Biochemist: The target is a TfoX/Sxy family protein from Avibacterium paragallinarum: MEQVESEQKKKALSKEGSIKNLINLSIKHERLLHKIDVDSVETFFEVGPAHCYIELRKRGFSVNLAFFWSLTAAYLNKHFTLLTQEEKDNALELLNDLLANEGMRQINLIKD

The starting antibody Fv, numbered sequentially along each chain, is: VH: EVQLVQSGAEVKKPGESLKISCRGSGYDFTKYWTGWVRQMPGKGLEWMGIIYPGDSDARYSPSFQGQVTISADKSINTAYLQWSSLKASDTAMYYCARFSLPTSRRLKPKEYWGQGTLVTVSS VL: DIQMTQSPSSLSASVGDRVTITCRASQSIKKDLNWYQQKPGKTPKLLIYAARRLQSGVPSRFSGSGSGTDFTLTISSLQPEDFATYYCQQFVYLSSASFGQGTKVEIK

Computed backbone of the complex, before any changes:
């Protein structure tokens, strides 16, 4: 049920919105995503935060981990302060898998 | 319809300056990269550089860094390639194109080319 | 700087032949390789992106393979309209998207 509602909400957001209007995101996020051909809300949800972050880093754009969390929270349609530890761990695990596949340095965070 | 229309052919002498143009239409010019490619007569393609008109972020091939200026005027949806002092070796066809930088290898690139501008530099 | 070396520089083949063109990068570019076709008097046309992926509207007789430093463009059954020059291009970084020297394919 929560998964169905989330997919319906993402579909509605993709039809009506600009990336800069997604929760946690701004014109700065939108401009960076446009530079890597993520030019719509629909494409953002299709590609996902980890692939967007890696492509920006790979192409030489300066983005930090806070940027990744903003994308992750926007993807989950919640304020970034409401990301649970499980959500952060899952997102980081995927990101690290993709970084390893690209031969890039993985992100190792020490848990509290 | 996406189109890139380049300025007309140029015949110049060595030492003269030149600015050729590439006008994009049918899309938001400020949201896509526009690049320049040189092709000397009978030769292959050469990457010159690229610009993001939305913030004028320009990147040059090492072979062309300091040799040309790539710029854009987003108010008229136009990118430019400019020389301060032409050489005979600048004789070539110059293409502009809207290039795609796909975020993953699953996205198909959307690439559109201008018709080319022939520049002839001779005494 | 990443140098791209194509071979052969030219070839002649008959309609129906299998044609293979190779491209070698001076360092690993993983799968960040494009193939272009250019016919005389025309603008370049993107055929293959990401080493293996076929662009929309490109016939299935074209295929790409390779990863790292060694890449191949194959035309499984050469057609008269395939008479052109073919270029590989690495597109790893915005400033260094270099092309190979080209391979001219001539029909016997």
């Amino acid at each position: 049920m929560e998964q169905v509602e989330s997919e319906q909400k993402k579909k509605a957001l993709s039809k009506e919105g600009s990336i800069k209007n997604l929760i946690n995101l701004s014109i700065k996020h939108e401009r960076l995503l446009h530079k890597i051909d993520v030019d719509s809300v629909e494409t953002f949800f299709e590609v996902g935060p980890a692939h967007c972050y890696i492509e920006l880093r790979k192409r030489g754009f300066s983005v930090n981990l806070a940027f990744f969390w903003s994308l992750t929270a926007a993807y989950l349609n919640k304020h970034f302060t409401l990301l649970t530890q499980e959500e952060k761990d899952n997102a980081l695990e995927l990101l690290n898998d993709l970084l390893a596949n690209e031969g890039m340095r993985q992100i190792n965070l020490i848990k509290d | 319809e996406v189109q890139l229309v380049q300025s007309g052919a140029e015949v110049k002498k060595p030492g003269e300056s030149l600015k050729i143009s590439c006008r994009g239409s049918g899309y938001d010019f400020t949201k896509y990269w526009t690049g320049w490619v040189r092709q000397m007569p009978g030769k292959g393609l050469e990457w010159m550089g690229i610009i993001y008109p939305g913030d004028s972020d320009a990147r040059y091939s090492p072979s062309f860094q300091g040799q040309v200026t790539i710029s854009a005027d987003k108010s008229i949806n136009t990118a430019y390639l400019q020389w301060s002092s032409l050489k005979a070796s600048d004789t070539a066809m110059y293409y502009c194109a809207r290039f795609s930088l796909p975020t993953s290898r699953r996205l198909k690139p959307k690439e559109y080319w201008g018709q080319g501008t022939l520049v002839t530099v001779s005494s | 700087d990443i140098q791209m070396t194509q071979s052969p520089s030219s070839l002649s083949a008959s309609v129906g032949d299998r044609v293979t063109i190779t491209c070698r990068a001076s360092q690993s570019i993983k799968k960040d390789l494009n193939w272009y076709q250019q016919k005389p008097g025309k603008t370049p046309k993107l055929l293959i992106y990401a080493a293996r992926r076929l662009q929309s509207g490109v016939p299935s007789r074209f295929s790409g393979s390779g990863s790292g430093t060694d890449f191949t463009l194959t035309i499984s059954s050469l057609q008269p309209e395939d008479f052109a020059t073919y270029y590989c291009q690495q597109f790893v970084y915005l400033s260094s998207a270099s092309f190979g020297q080209g391979t001219k394919v001539e029909i016997k």

Structural biologist: Every structure and binding effect here is computed, not measured.

Biochemist: The first round is VH Pro102Leu + Arg105Asn, in CDR-H3. Pro102 grazes target Ile36, Asp37, Glu55 and Arg59; Arg105 salt-bridges target Glu102 but sits near the like-charged Lys58. Does this weaken or strengthen predicted binding?

Structural biologist: Neither; it's about steady, so the starting design stays. Leu102 packs against target Asp37 and Glu55 and makes a backbone hydrogen bond to Asp37, while Asn105 has no lasting contact. The gains may offset the lost salt bridge.

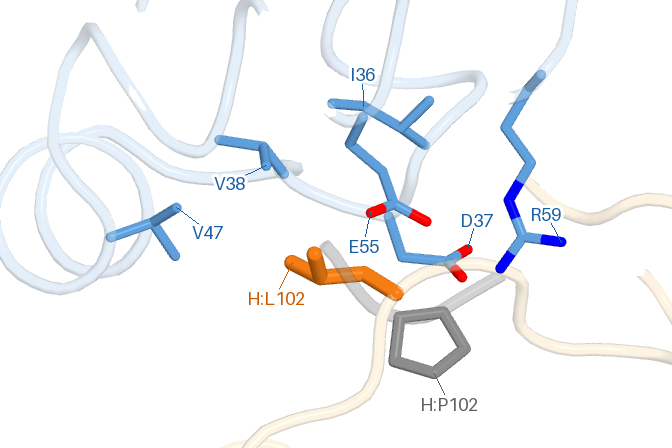
VH Pro102Leu near target Asp37 and Glu55, with the old side chain gray, the new one orange and target residues blue. Only one of the repeated predictions is pictured each time, with dashes for its possible hydrogen bonds; the text goes by what most predictions agree on, which may be fewer bonds.

Biochemist: In CDR-H1, Tyr32 hydrogen-bonds to target Asp39, and Trp33 lies against Lys35 and Phe61, hydrogen-bonding to the Lys35 backbone. Tell me whether VH Tyr32Asp + Trp33Tyr leaves predicted binding better or worse.

Structural biologist: Far worse, with no reliable placement on the target. Asp32 could repel target Asp39, and tyrosine may not reproduce tryptophan's hydrogen bond.

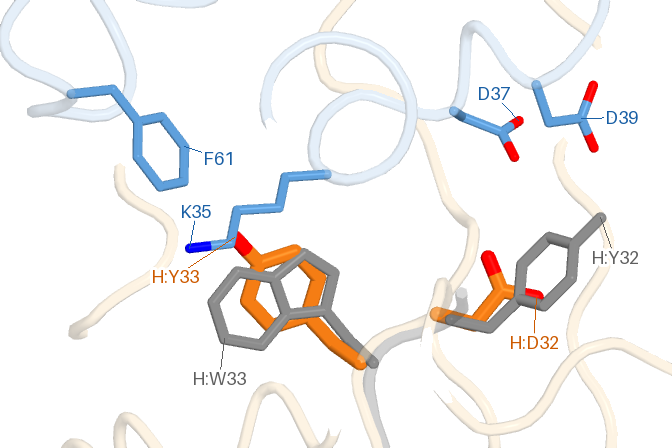
VH Tyr32Asp + Trp33Tyr, overlaid on the earlier pose, near target Lys35, Asp39 and Phe61.

Biochemist: Next, VH Tyr32Asp + Asp55Glu + Asp57Asn. Tyr32 bonds to target Asp39; both CDR-H2 aspartates salt-bridge Lys35, and Asp55 also touches Arg31. Does this bring stronger predicted binding?

Structural biologist: No, it weakens, and the pose is again uncertain. Lengthening one acid and neutralizing the other may loosen their hold on target Lys35, though Asp32 could also be responsible.

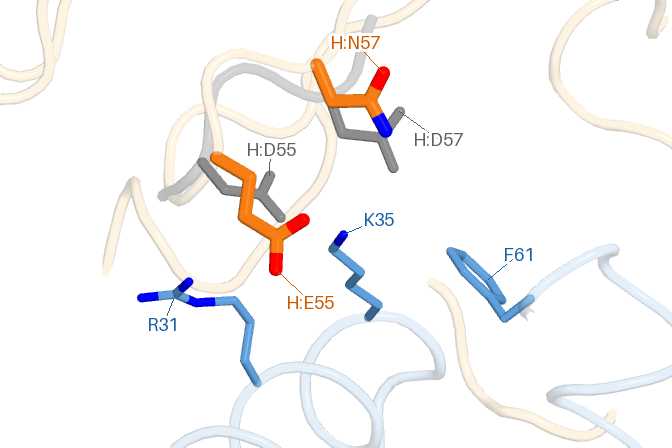
VH Asp55Glu + Asp57Asn, overlaid on the earlier pose, near target Arg31 and Lys35.

Biochemist: VH Asp55Asn + Ser100Glu changes that same Asp55 and a serine that hydrogen-bonds to target Asp37. Is binding expected to weaken or strengthen?

Structural biologist: It weakens greatly, with no trustworthy pose. Plausibly, Asn55 gives up a salt bridge while Glu100 repels target Asp37.

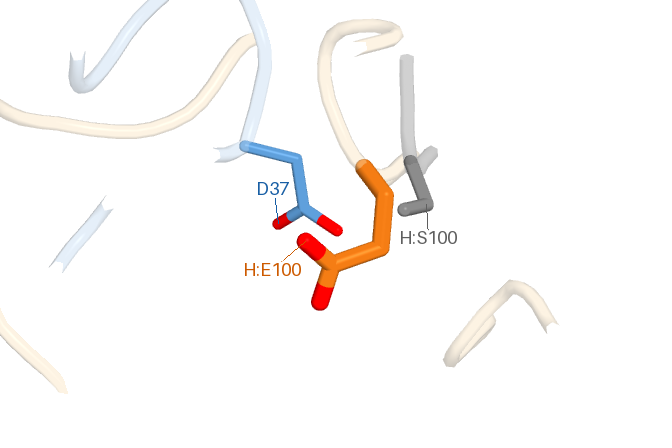
VH Ser100Glu, overlaid on the earlier pose, beside target Asp37.

Biochemist: Now VH Tyr52Phe + Pro102Leu. Tyr52 rests on target Lys35, and Pro102 only brushes the target. Is predicted binding better or worse?

Structural biologist: Better, making this the best design so far. Phe52 covers target His34 as well as Lys35, and Leu102 repeats its earlier contacts. VH Lys31 gains a hydrogen bond to the target Asp39 backbone, and VH Leu101's backbone bonds to Arg59. Replacing proline frees a backbone NH, which may help, but neither substitution is isolated.

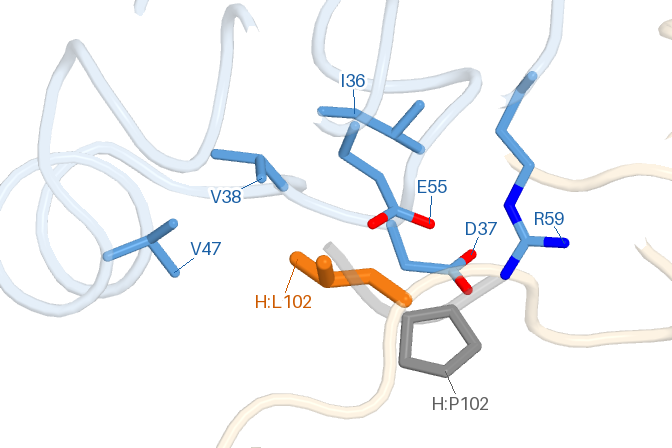
VH Pro102Leu near target Ile36, Asp37 and Glu55.

Biochemist: On that design, Asp57 salt-bridges target Lys35, Ser100 now just grazes Asp37, and Arg106 skims Glu46. Does VH Asp57Ser + Ser100Gly + Arg106Asp bring stronger modelled binding?

Structural biologist: No, it's far weaker, and no dependable pose emerges. Losing a partner for target Lys35, loosening the loop with glycine and placing an acid near target Glu46 could each contribute.

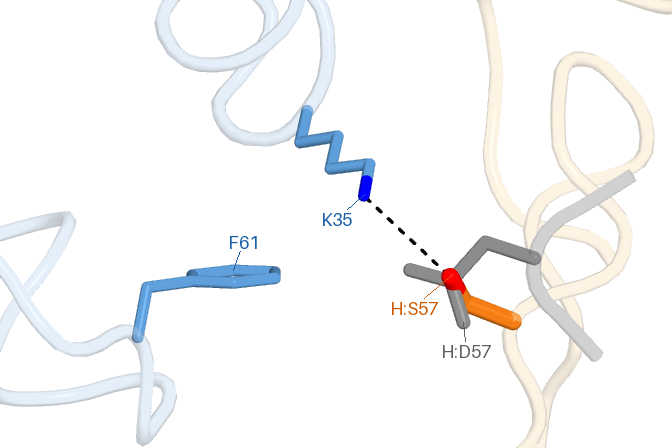
VH Asp57Ser near target Lys35 and Phe61.

Biochemist: VL Ala97Ile changes a CDR-L3 residue with no stable target contact. Does predicted binding weaken or strengthen?

Structural biologist: It strengthens, and Ile97 is carried forward. It has no stable contact either, but VL Phe91 now packs against target Arg59. The bulkier side chain may brace the loop, an indirect effect the contacts can't establish.

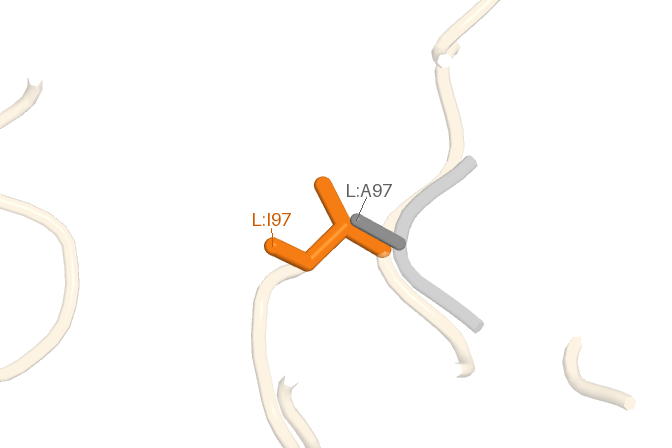
VL Ala97Ile, with no target residue close enough to draw.

Biochemist: VH Lys31 leans on target His34 and hydrogen-bonds to the Asp39 backbone. Tell me whether Lys31Leu is predicted to bind better or worse than the best design so far.

Structural biologist: Neither; binding looks about equal, so Lys31 stays. Leu31 packs against target Glu30, Arg31 and His34, its backbone bonding to His34. But the Asp39 bond goes, as does the salt bridge from VL Asp32 to target Lys58. It looks like an even trade.

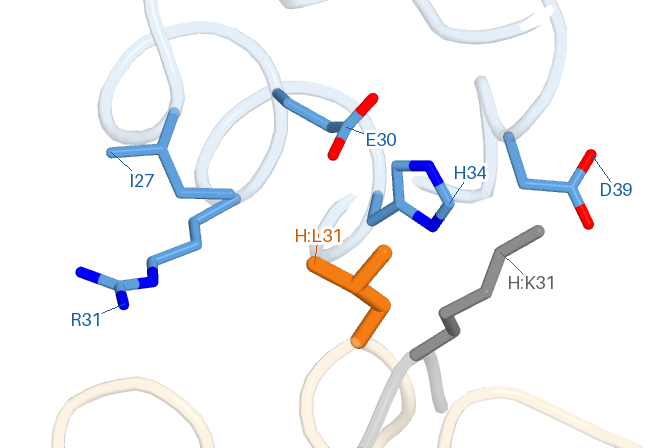
VH Lys31Leu near target Glu30, Arg31, His34 and Asp39.

Biochemist: Then VH Leu101Ile + Thr103Asp + VL Leu94Lys. Leu101 lightly touches target Asp37 and Arg59, Thr103 brushes Glu55 and Arg59, and VL Leu94 sits against Phe61. Does stronger predicted binding result?

Structural biologist: No, it weakens. Ile101 makes backbone hydrogen bonds to target Asp37 and Arg59, and Lys94 shifts toward Lys58, Arg59 and Gly60. However, Asp103 lands near the target's acidic Glu55 and Glu102, and that repulsion may outweigh the new bonds.

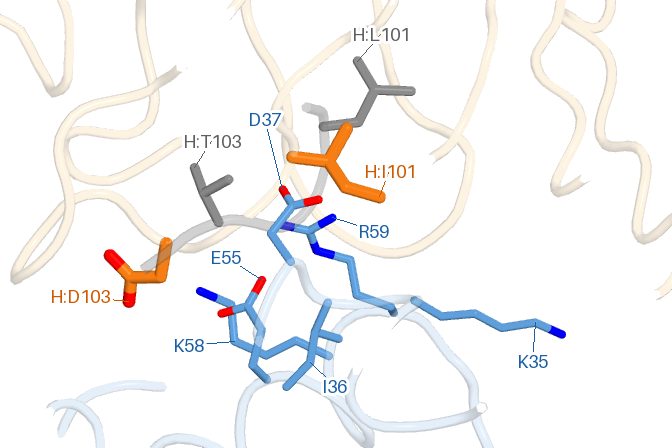
VH Leu101Ile + Thr103Asp near target Asp37, Glu55 and Arg59.

Biochemist: Consider VH Ala58Thr + VL Lys30Arg + Phe91Tyr. Ala58 has no regular contact, Lys30 lies against target Glu102, and Phe91 meets Arg59 through packing and a backbone hydrogen bond. Does modelled binding weaken or strengthen?

Structural biologist: It strengthens, and all three are kept. Thr58 stays off the target, Arg30 only grazes target Lys58 and Glu102, and Tyr91 preserves the old contacts. VH Lys31 gains packing on target Asp39, and VH Leu107 on Val47. The substituted residues' own contacts don't explain the gain.

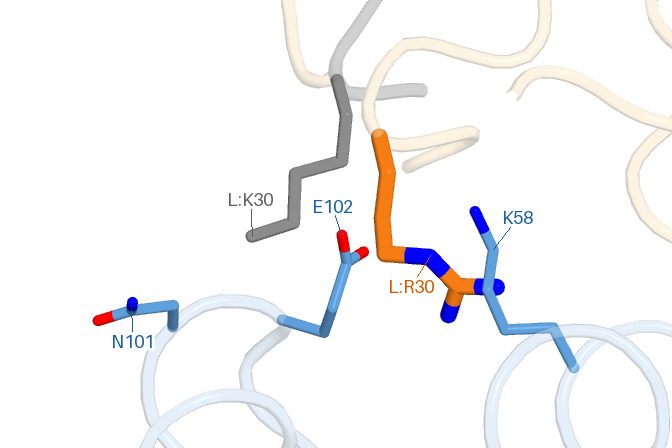
VL Lys30Arg near target Lys58, Asn101 and Glu102.

Biochemist: VH Leu102 now packs on target Ile36 and Asp37, its backbone bonding to Asp37, while VH Arg106 skims Glu46. Tell me whether Leu102Trp + Arg106Lys leaves predicted binding better or worse.

Structural biologist: Better, giving a new best design so far. Trp102 lies against target Arg59 instead, and Lys106 hydrogen-bonds to the Glu46 backbone while packing on Val47 and His51. VH Ser104 also reaches target Val47, and VH Arg105 regains its salt bridge to Glu102. Aromatic rings pair well with arginine, and the whole loop seems better seated, though the credit can't be divided.

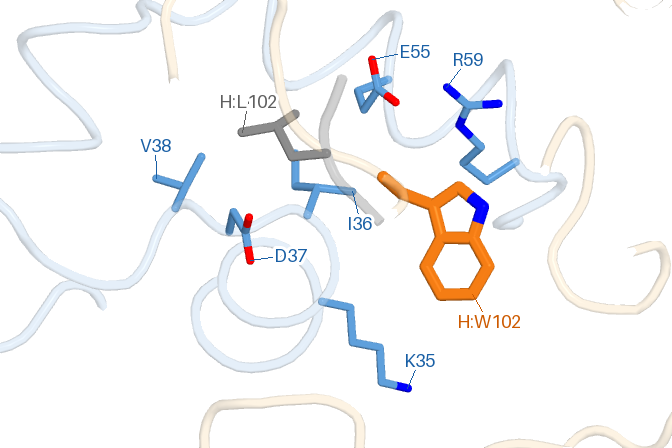
VH Leu102Trp near target Ile36, Asp37 and Arg59.

Biochemist: Phe52 covers target His34 and Lys35, and VL Val92's backbone hydrogen-bonds to Arg59. Does VH Phe52Leu + VL Val92Ser bring stronger predicted binding?

Structural biologist: No, it's far weaker, and the pose shifts. Leu52 keeps only target Lys35, Ser92 scarcely reaches Lys58 and Arg59, and VH Arg105 loses its salt bridge. Smaller side chains at two separate anchor points may let the antibody slip.

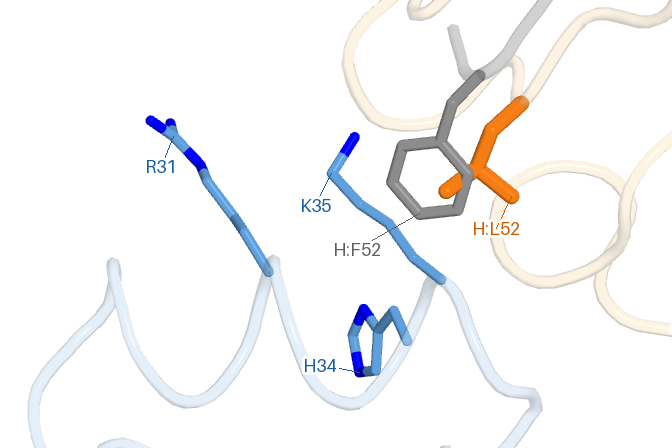
VH Phe52Leu near target Arg31, His34 and Lys35.

Biochemist: Take VH Asp55Glu alone, where the aspartate touches target Arg31 and salt-bridges Lys35. Is binding expected to weaken or strengthen?

Structural biologist: It weakens. Glu55 retains both contacts, but VH Ser104 leaves target Val47 and VL Leu94 leaves Arg59. The extra methylene may nudge the antibody out of position, so the same charge apparently isn't enough.

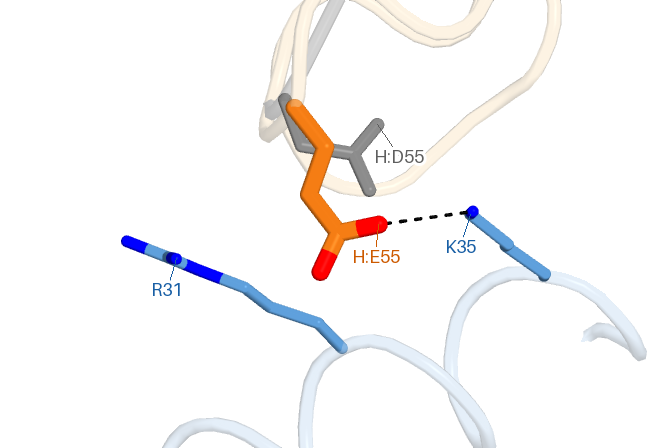
VH Asp55Glu beside target Arg31 and Lys35.

Biochemist: Next is VH Phe52Tyr + Ser104Asp + Leu107Phe. Phe52 contacts target His34 and Lys35, Ser104 touches Val47, and Leu107 spans Asp37, Thr43 and Val47. Is predicted binding better or worse?

Structural biologist: Far worse. Tyr52 trades target His34 for Arg31, Asp104 loses contact, and Phe107 lies on Thr43 and Glu46. VH Trp102 also leaves target Arg59. Extra charge and bulk may unseat CDR-H3 from the nonpolar Val47, with acidic target residues nearby.

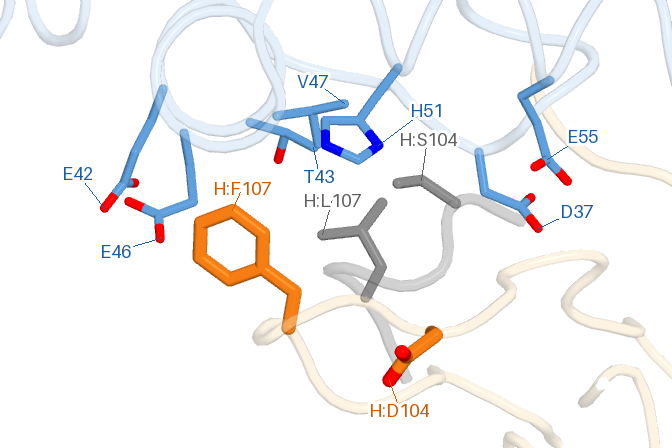
VH Ser104Asp + Leu107Phe near target Asp37, Thr43, Glu46 and Val47.

Biochemist: VH Trp33 packs against target Lys35 and hydrogen-bonds to its backbone. Does Trp33Tyr alone bring stronger predicted binding?

Structural biologist: No, it weakens. Tyr33 keeps the packing but loses the hydrogen bond, and VH Arg105's salt bridge goes too. Tryptophan's ring NH probably provides a geometry that tyrosine's hydroxyl can't match.

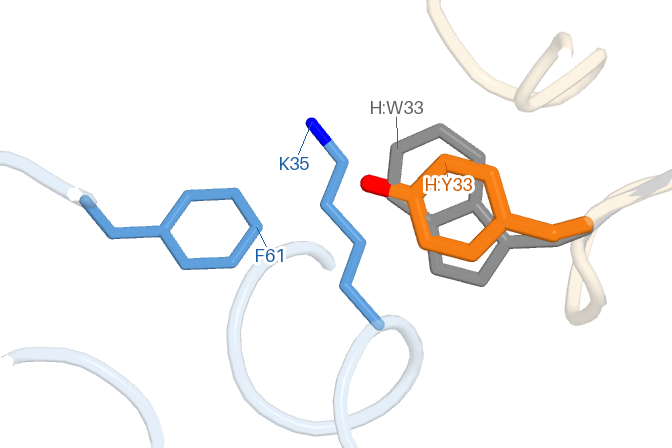
VH Trp33Tyr near target Lys35 and Phe61.

Biochemist: Which design is best overall?

Structural biologist: The one from round eleven, predicted to bind far better than the start, with a confidently modelled interface. It carries VH Tyr52Phe + Ala58Thr + Pro102Trp + Arg106Lys and VL Lys30Arg + Phe91Tyr + Ala97Ile: VH: EVQLVQSGAEVKKPGESLKISCRGSGYDFTKYWTGWVRQMPGKGLEWMGIIFPGDSDTRYSPSFQGQVTISADKSINTAYLQWSSLKASDTAMYYCARFSLWTSRKLKPKEYWGQGTLVTVSS VL: DIQMTQSPSSLSASVGDRVTITCRASQSIRKDLNWYQQKPGKTPKLLIYAARRLQSGVPSRFSGSGSGTDFTLTISSLQPEDFATYYCQQYVYLSSISFGQGTKVEIK

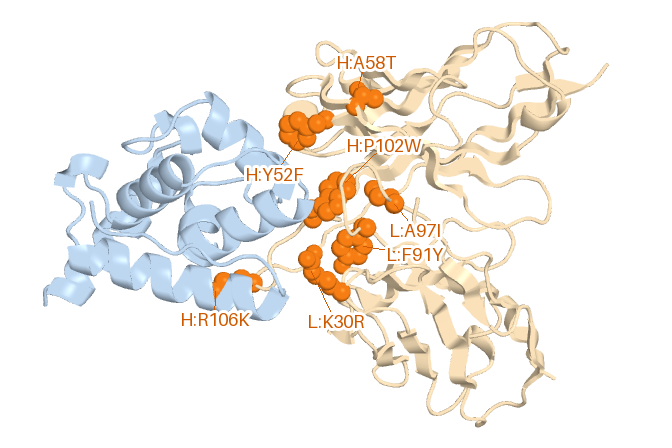
The final complex, with the target pale blue, the binder pale orange and side chains that differ from the start as orange spheres.

Biochemist: What does this target want from a binder?

Structural biologist: The predictions favor surrounding target Lys35 with tryptophan at VH 33, phenylalanine at VH 52 and aspartates at VH 55 and 57. Target Asp37 and Asp39 suit neutral hydrogen-bond donors: VH Ser100, Thr103 and Tyr32.

On the target's Lys58 and Arg59, they favor salt bridges from VL Asp32, with Arg59 also held by VH Trp102 and the backbones of VL Tyr91 and Val92. VL Leu94 covers target Phe61, and VL Ile97 seems to help indirectly. VH Lys106 and Leu107 pack around target Val47, while VH Arg105 pairs with target Glu102.

They disfavor tyrosine at VH 33 and glutamate at VH 55, each tested alone. From combined substitutions, and so less certainly, they also argue against neutralizing the CDR-H2 aspartates, shrinking VH 52 or VL 92, and putting acids at VH 32, 100, 103, 104 or 106, near the target's own acidic residues.